# Reshaping a nanobody against a SnoaL-like protein

The target is a SnoaL-like domain-containing protein from Actinomycetota: MTEYNTPEMHQIEMLLYKYCDYVDRIATEELHDLFSEDAVIDYGFNRIFSGREAIVNLLSSRLCLYSATSHHLSNVQITNLTTNTAECSSYIYAWHQLENGSTAEVWGRYFDQVVKENTSWKISKRTIRAAGSRGFTTPDNLPSAFEPIVRNQG

The starting binder is a 124-residue nanobody: QVQLVESGGGSVQAGGSLRLSCAASGSTSSIIFKAWFRQAPGKGREGVAVIAKGPAEADAVKGRFTISQDNAKNTLYLQMNSLKPEDTAMYYCAARTKIPPFWDPFDPDAYNYWGQGTQVTVSS

Here is the predicted structure of the unmutated complex.
């Protein structure tokens, strides 16, 4: 089905919004249900994490180091929608706070592949790239804290 | 500005336990992340456990090792249970001050202060 505002498109958008809610609450069991068993997350700079269990463990262990986080997802575009697959792009803003009150943030993009398993849509691949960040260090062996979004030459 | 000193290493038979300690001194209030790393012969340093607001342990040691801290004593701990020969390594205490790294807190590049290390040897 390819009509705008279909039940499938709404379910896919809700999947993406649930991710933000669940990571900010560190809702590990709920996060587990958002990914396919063989899901992949690509954080850039060759940082690729494969498998639902590895992904959920990475997310929960990283997020619990902050006293607060706030993930805000917007500008969802759904393309190549079939009965049981789709591609999505979205914007993500993620704010982080440490116990000492300092903050860090990233402005980025998610490029997702989603699949419908039985009656539920799940993330099967997520590629994360950044437009910019503030408050995070740049590792010595990398040109930036995050792998950047590829921009067209003007 | 921050000094880290590990202790508690030693030799133990497989299945045994050890508790490592890391005493921090200097500008300890600037520390935002603390961690244990290990390095086996011929390998790079690998993250074992990290702590900031809460703790996290690497998959290879989850369920066996526990990181904790006592802020009143400025001391970081690693409780290691059910030790295996593959846990044999030099164990390092590490700290990050001021600004957090985004990416993997188990990456050694995330930390700007290091101790000298304490050897742990697990025999079969």
């Amino acid at each position: 089905m390819t009509e705008y505002n279909t039940p499938e498109m709404h379910q896919i958008e809700m999947l993406l919004y649930k991710y933000c809610d669940y990571v900010d609450r560190i809702a590990t069991e709920e996060l587990h249900d958002l990914f396919s068993e063989d899901a992949v997350i690509d954080y850039g700079f060759n940082r690729i994490f494969s498998g639902r269990e590895a992904i959920v463990n990475l997310l929960s262990s990283r997020l619990c180091l902050y006293s607060a986080t706030s993930h805000h997802l917007s500008n969802v575009q759904i393309t190549n929608l079939t009965t049981n697959t789709a591609e999505c792009s979205s914007y993500i803003y993620a704010w982080h706070q440490l116990e000492n009150g300092s903050t860090a943030e990233v402005w980025g993009r998610y490029f997702d592949q989603v699949v419908k398993e039985n009656t539920s849509w799940k993330i099967s691949k997520r590629t994360i790239r950044a437009a910019g960040s503030r408050g995070f260090t740049t590792p010595d062996n990398l040109p930036s804290a995050f792998e950047p979004i590829v921009r067209n030459q003007g | 500005q921050v000094q880290l000193v590990e202790s508690g290493g030693g030799s133990v038979q497989a299945g045994g336990s050890l508790r490592l300690s890391c005493a921090a001194s200097g500008s300890t209030s600037s520390i935002i992340f603390k961690a244990w790393f290990r390095q086996a012969p011929g390998k790079g340093r690998e993250g074992v456990a990290v702590i900031a607001k809460g703790p996290a342990e690497a998959d290879a040691v989850k369920g066996r090792f526990t990181i904790s801290q006592d802020n009143a004593k400025n001391t970081l701990y690693l409780q290691m249970n059910s030790l295996k020969p593959e846990d044999t390594a030099m164990y390092y205490c590490a700290a990050r001050t001021k600004i957090p790294p985004f990416w993997d807190p188990f990456d050694p590049d995330a930390y700007n202060y290091w101790g000298q290390g304490t050897q742990v040897t697990v025999s079969s």

The site spans a helix around target L65, strands bearing target Y43, F49 and L98, and loops that include target G135 to L142. Numbering runs sequentially along each chain and follows no antibody scheme. Each variant is compared with its parent, the best design so far. All structures and binding effects here are computed estimates that experiments would have to confirm.

## I to P at position 99 and P to Y at position 100

Does this variant of the binder's CDR3 loop retain less affinity than the parent? Yes, it is predicted to retain less. In the parent, binder I99 rests on target F136, while binder P100 only grazes that loop. The variant cannot be placed reliably, so its contacts are unknown and neither substitution can be singled out.

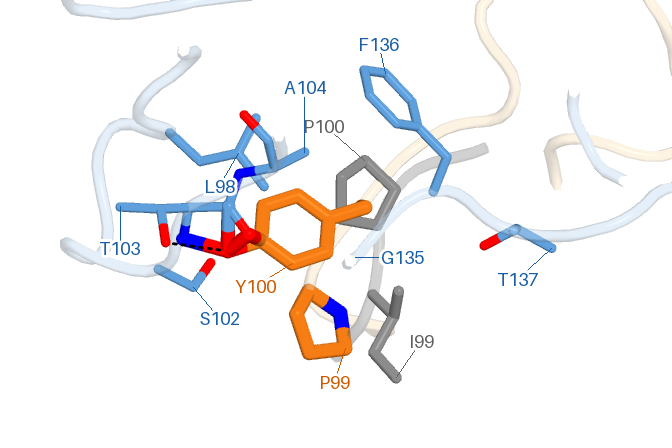
I to P at position 99 and P to Y at position 100 near target L98, F136 and T137, with old side chains gray, new ones orange and target residues blue. Dashes in these pictures mark polar contacts in a single prediction; only those that persist from model to model count as bonds in the text.

## P to I at position 100 and F to Y at position 106

If this CDR3 variant were made, would it lose grip? Yes, its grip is expected to loosen. Both original residues are peripheral, with binder P100 skimming target Y66, F136 and T137, and binder F106 skimming target S61. No dependable bound structure emerges to explain the loss, and the starting design remains the parent.

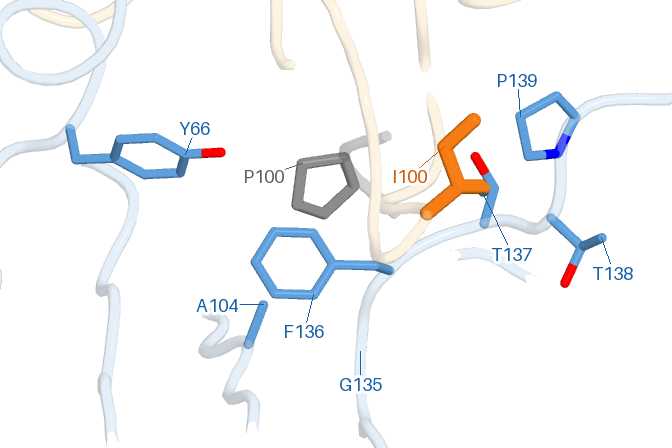
P to I at position 100, overlaid on the parent's pose, near target Y66, F136 and T137.

## K to H at position 53 and I to L at position 99

What binding should we expect from this pair? It is predicted to be greatly improved, and both substitutions carry forward. In CDR2, binder H53 trades the lysine's salt bridge with target E99 for a hydrogen bond. It keeps the backbone bond to target L65 and now nestles against that residue too.

In CDR3, binder L99 reaches beyond target F136 to G135 and T137, and binder P101 also meets target T137. Leucine branches farther from the backbone than isoleucine and may fit this loop better, though either substitution could supply the gain.

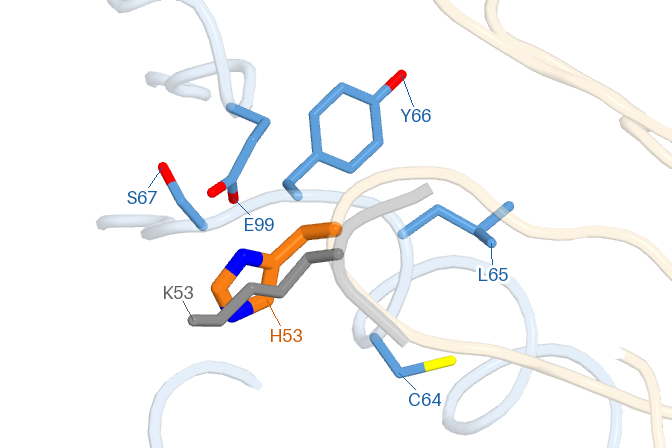
K to H at position 53 beside target L65, Y66, S67 and E99.

## P to A at position 55

Does this CDR2 substitution hurt binding? No, it is predicted to help, and it joins the parent. Either residue only brushes target C64, and the contact changes lie in CDR3. Binder K98 gains target T137, binder L99 shifts its packing from target G135 and T137 to Y66 and L98, and binder P100 leaves target L98. Removing proline's ring may let the binder settle differently, but the local contacts do not explain the gain.

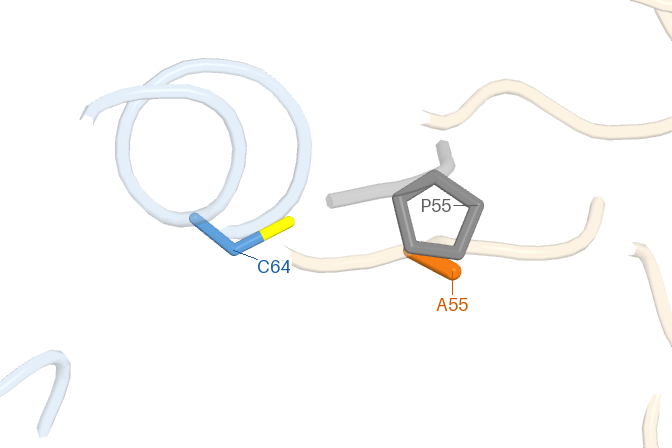
P to A at position 55 beside target C64.

## P to L at position 105

How does this CDR3 variant bind compared with the parent? It is modelled to bind far more weakly. Binder P105 lies against target S61, R62 and L65 on the helix. Leucine loses target S61, while neighboring binder residues give up contacts with target L58, S61 and F136. Proline's compact ring probably holds CDR3 in a shape that suits the helix.

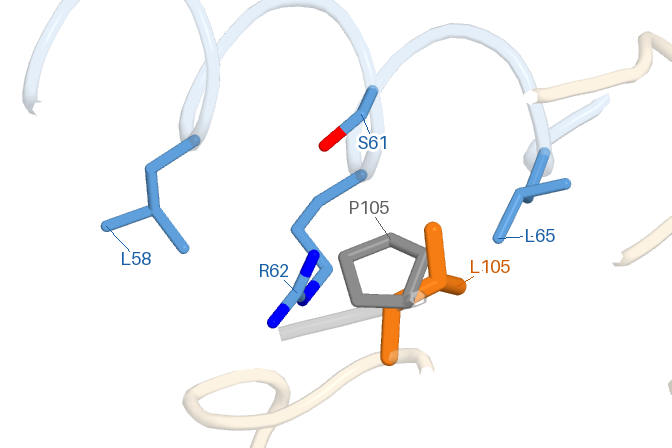
P to L at position 105 facing target L58, S61, R62 and L65.

## D to K at position 104

Does this charge reversal in CDR3 leave less affinity? No, predicted affinity is about the same, and the parent stays. Lysine lies against target F49 and L58 as aspartate does, suggesting that these nonpolar neighbors have little preference between the charges. Elsewhere, binder S29 gains a backbone hydrogen bond with target N100, and binder A56 and F106 leave target S61.

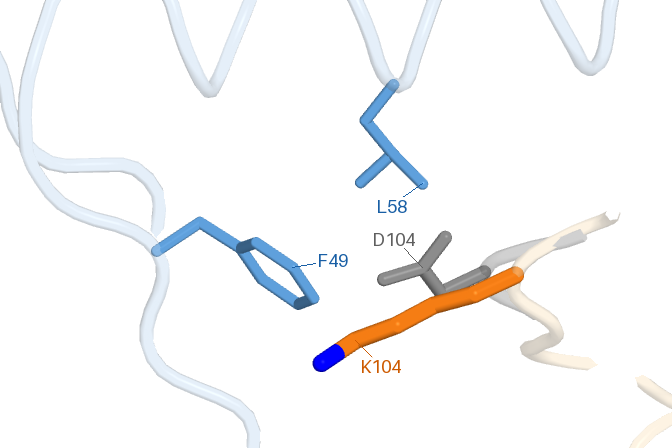
D to K at position 104 beside target F49 and L58.

## V to P at position 50 and P to A at position 105

Would a binder with both substitutions lose grip? Yes, its predicted grip loosens sharply. Both positions still meet target L65, but binder A105 lacks proline's contacts with target S61 and R62. In CDR2, binder G54 loses its backbone bond to target C64, and binder A52 and H53 part from target L65 and Y66, respectively. The new proline may distort CDR2, the missing one may slacken CDR3, or both.

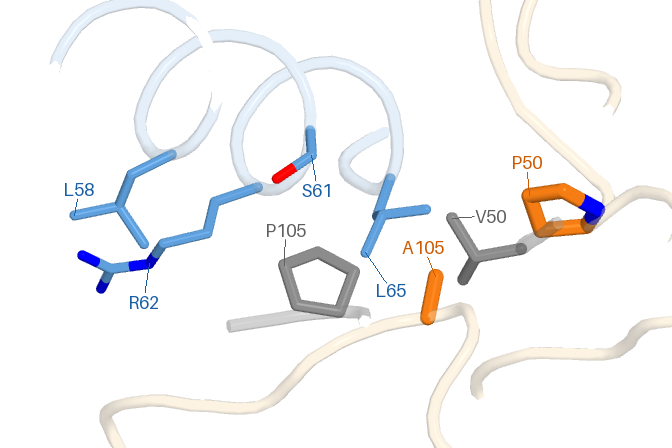
V to P at position 50 and P to A at position 105 around target S61, R62 and L65.

## I to T at position 32 and L to I at position 99

What is the expected outcome of this pair? Binding is predicted to be impaired. In CDR1, binder T32 still touches target L98. Binder I99 keeps the leucine's partners, adding target A104 and further backbone bonding to target T137. The contacts therefore do not explain the decline. Polar threonine may suit target L98 less well, or isoleucine's branching may strain CDR3.

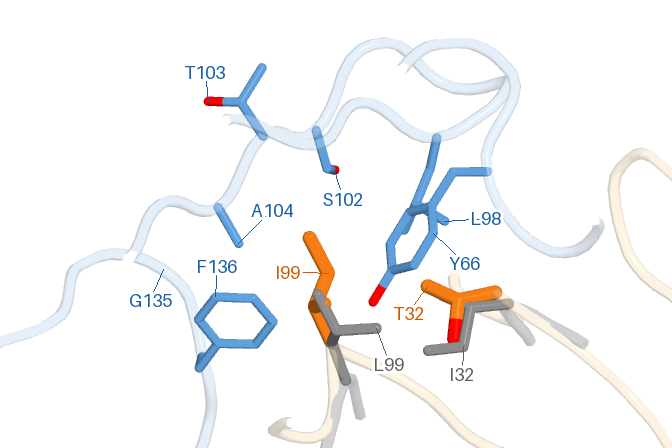
I to T at position 32 and L to I at position 99 among target Y66, L98, A104 and F136.

## F to S at position 102 and F to Y at position 106

Do these CDR3 substitutions hurt binding? Yes, the predicted damage is large. In the parent, binder F102 leans on target Y43 and R47, and binder F106 on target S61. The variant has no trustworthy placement. Serine's lack of an aromatic face is a plausible cause, but tyrosine at binder position 106 has now appeared in two weaker variants and may contribute.

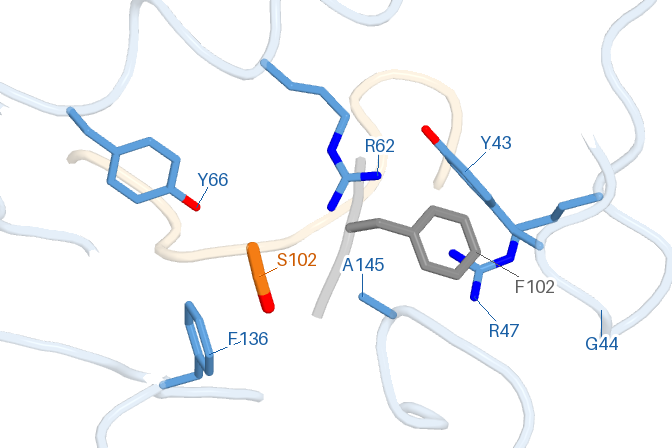
F to S at position 102 near target Y43, R47 and R62.

## P to V at position 101

How does this CDR3 variant compare with the parent? It is computed to bind more weakly. Valine keeps target F136, A145 and F146 but loses target P139, while binder L99 adds a backbone hydrogen bond with target T137. This short, branched side chain may sacrifice proline's rigidity without reaching any new surface.

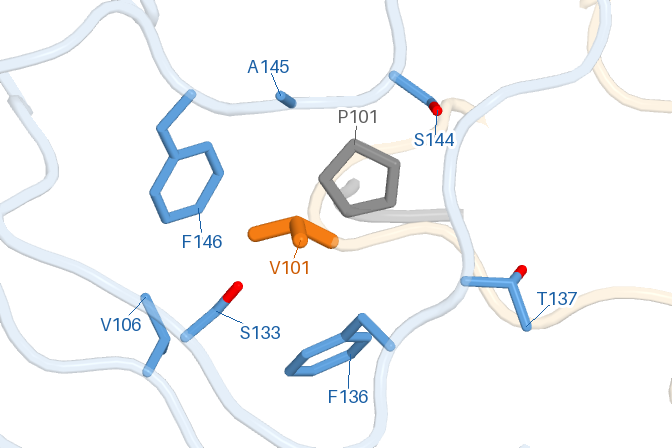
P to V at position 101 beside target F136, A145 and F146.

## D to E at position 104

Does the variant with the longer acid retain less affinity? No, it is predicted to retain about the same, so aspartate stays. Glutamate keeps target F49 and L58. Binder D59 gains target N57, and contacts around binder K98 and L99 rearrange without evident benefit. As with lysine, this CDR3 position appears tolerant of extra length.

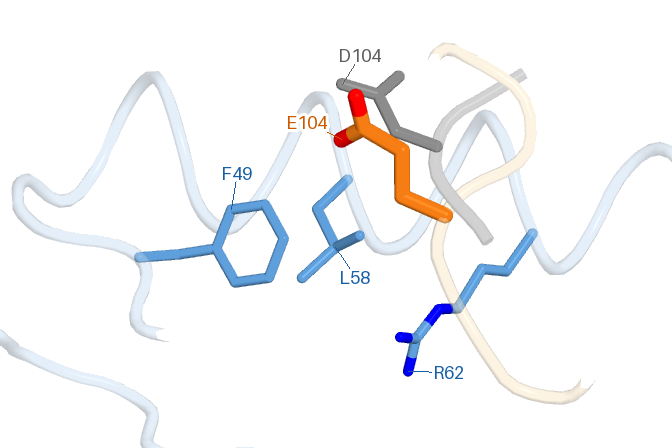
D to E at position 104 near target F49, L58 and R62.

## P to A at position 100

If this CDR3 variant were made, would its grip loosen? Yes, it is expected to. Proline only skims target F136 and T137, and alanine is similarly distant from target Y66, F136 and S144. Binder P101 loses target P139, although binder K98 picks it up and binder F33 gains target L98. Alanine may relax the loop while offering little surface in return.

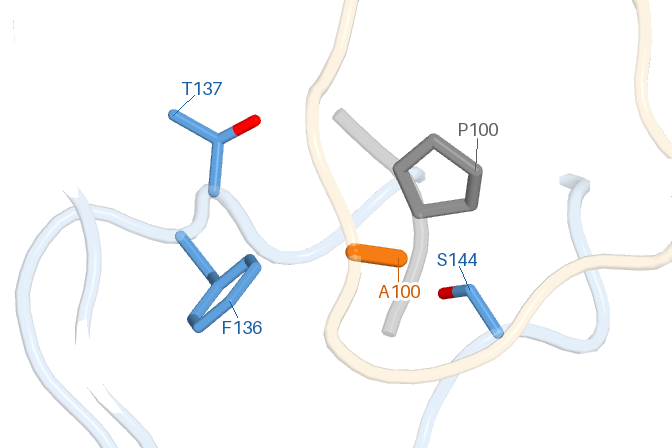
P to A at position 100 near target F136, T137 and S144.

## A to W at position 52

What should we expect from this CDR2 substitution? Binding is predicted to be severely impaired. Binder A52 sits directly against target L65, next to the backbone bonds joining CDR2 to the target. Tryptophan is probably too bulky there, though no reliable complex is available to show a clash.

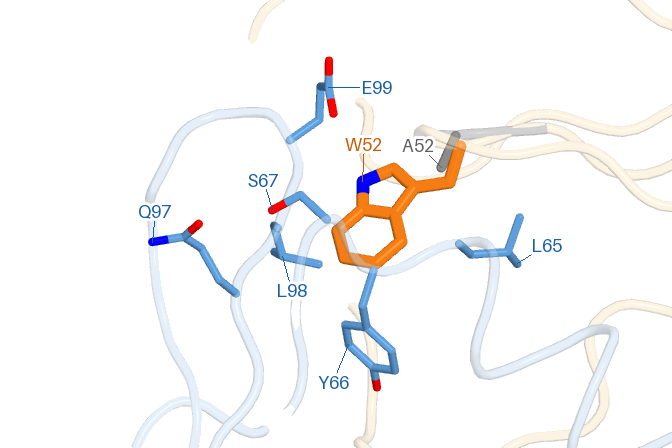
A to W at position 52, overlaid on the parent's pose, near target L65, Y66 and L98.

## A to G at position 52 and P to Y at position 100

Does this pair hurt binding? No, it is predicted to help, and both substitutions enter the parent. Binder G52 has only slight contact with target L65, whereas binder Y100 spreads along target T137, T138 and P139, a stretch proline hardly reaches. Binder F33 gains target L98, while binder P101 and F106 release target P139 and S61.

Tyrosine's broad ring may repay the loss of proline, though glycine's share is unresolved. The earlier, weaker variant with binder Y100 also has proline at position 99, so context seems to matter.

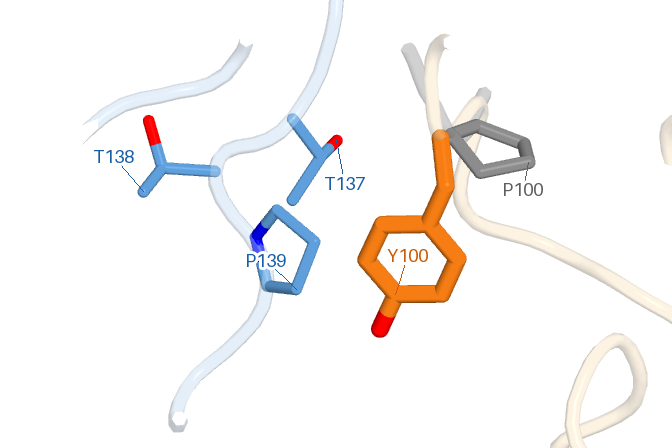
P to Y at position 100 alongside target T137, T138 and P139.

## F to S at position 33 and G to A at position 54

How does this variant bind relative to its parent? It is modelled to bind more weakly. In CDR1, binder F33 spans target L65 and L98, while serine scarcely reaches the former. Binder V50 and P105 also lose target L65. In CDR2, binder A54 keeps the backbone bond to target C64 and adds packing there. Uncovering target L65 may outweigh new backbone bonds elsewhere, though neither substitution is tested alone.

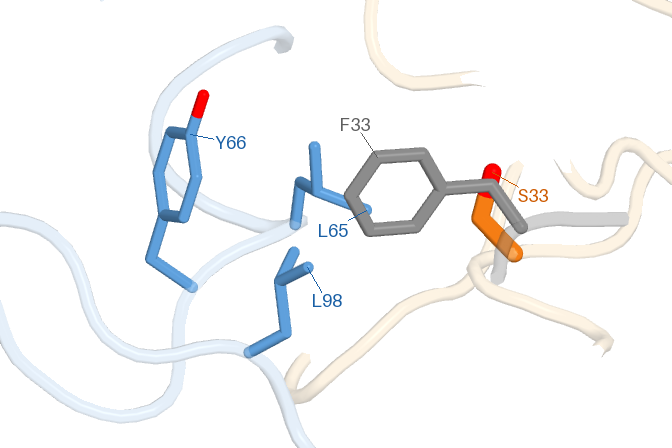
F to S at position 33 near target L65, Y66 and L98.

## P to L at position 101

Does this CDR3 variant retain less affinity than the parent? No, it is predicted to hold more, and the substitution is kept. Leucine preserves target F136 and F146, exchanges target A145 for V106, and forms a backbone hydrogen bond with target R47. Binder W103 also gains target L142. Since valine is nonpolar too, leucine's advantage probably lies in its reach and shape.

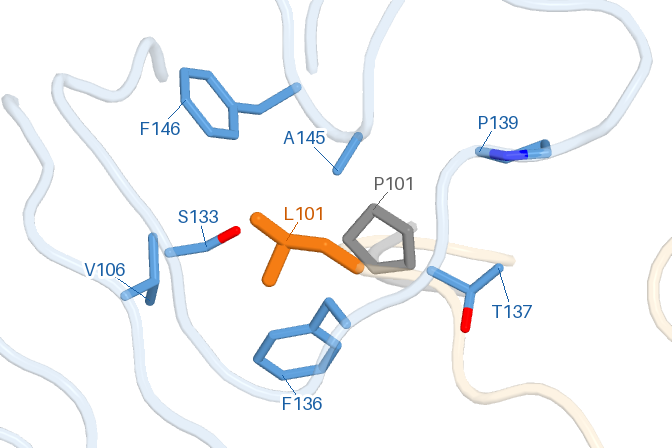
P to L at position 101 among target V106, F136 and F146.

## The final design

That last variant is the best overall, with predicted binding far above the start: QVQLVESGGGSVQAGGSLRLSCAASGSTSSIIFKAWFRQAPGKGREGVAVIGHGAAEADAVKGRFTISQDNAKNTLYLQMNSLKPEDTAMYYCAARTKLYLFWDPFDPDAYNYWGQGTQVTVSS

It carries A to G at position 52, K to H at 53, P to A at 55, I to L at 99, P to Y at 100 and P to L at 101, and its interface is modelled with confidence.

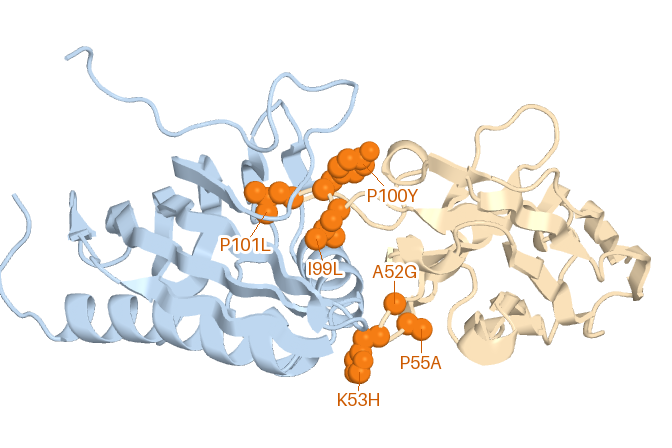
The whole final complex, with the target pale blue, the binder pale orange and side chains that differ from the start as orange spheres.

## What does this target want from a binder?

The predictions favor nonpolar cover over target L65 and L98, supplied by binder I32, F33, V50, L99 and P105. They also favor a close-fitting CDR2, with a small residue at position 52, alanine at 55, and binder H53 and G54 bonding to the backbone of target L65 and C64.

In CDR3, the favored designs put leucines at positions 99 and 101 against target F136, tyrosine at 100 along the adjoining loop, and phenylalanine at 102 against target Y43. Among the retained substitutions, only those at positions 55 and 101 show a predicted benefit on their own. Binder position 104 accepts either charge.

The predictions argue against bulk at binder position 52, alanine at 100, valine at 101 and replacing the proline at 105. On the less direct evidence of paired substitutions, they also discourage new prolines at 50 or 99 and small polar residues at 32, 33 or 102.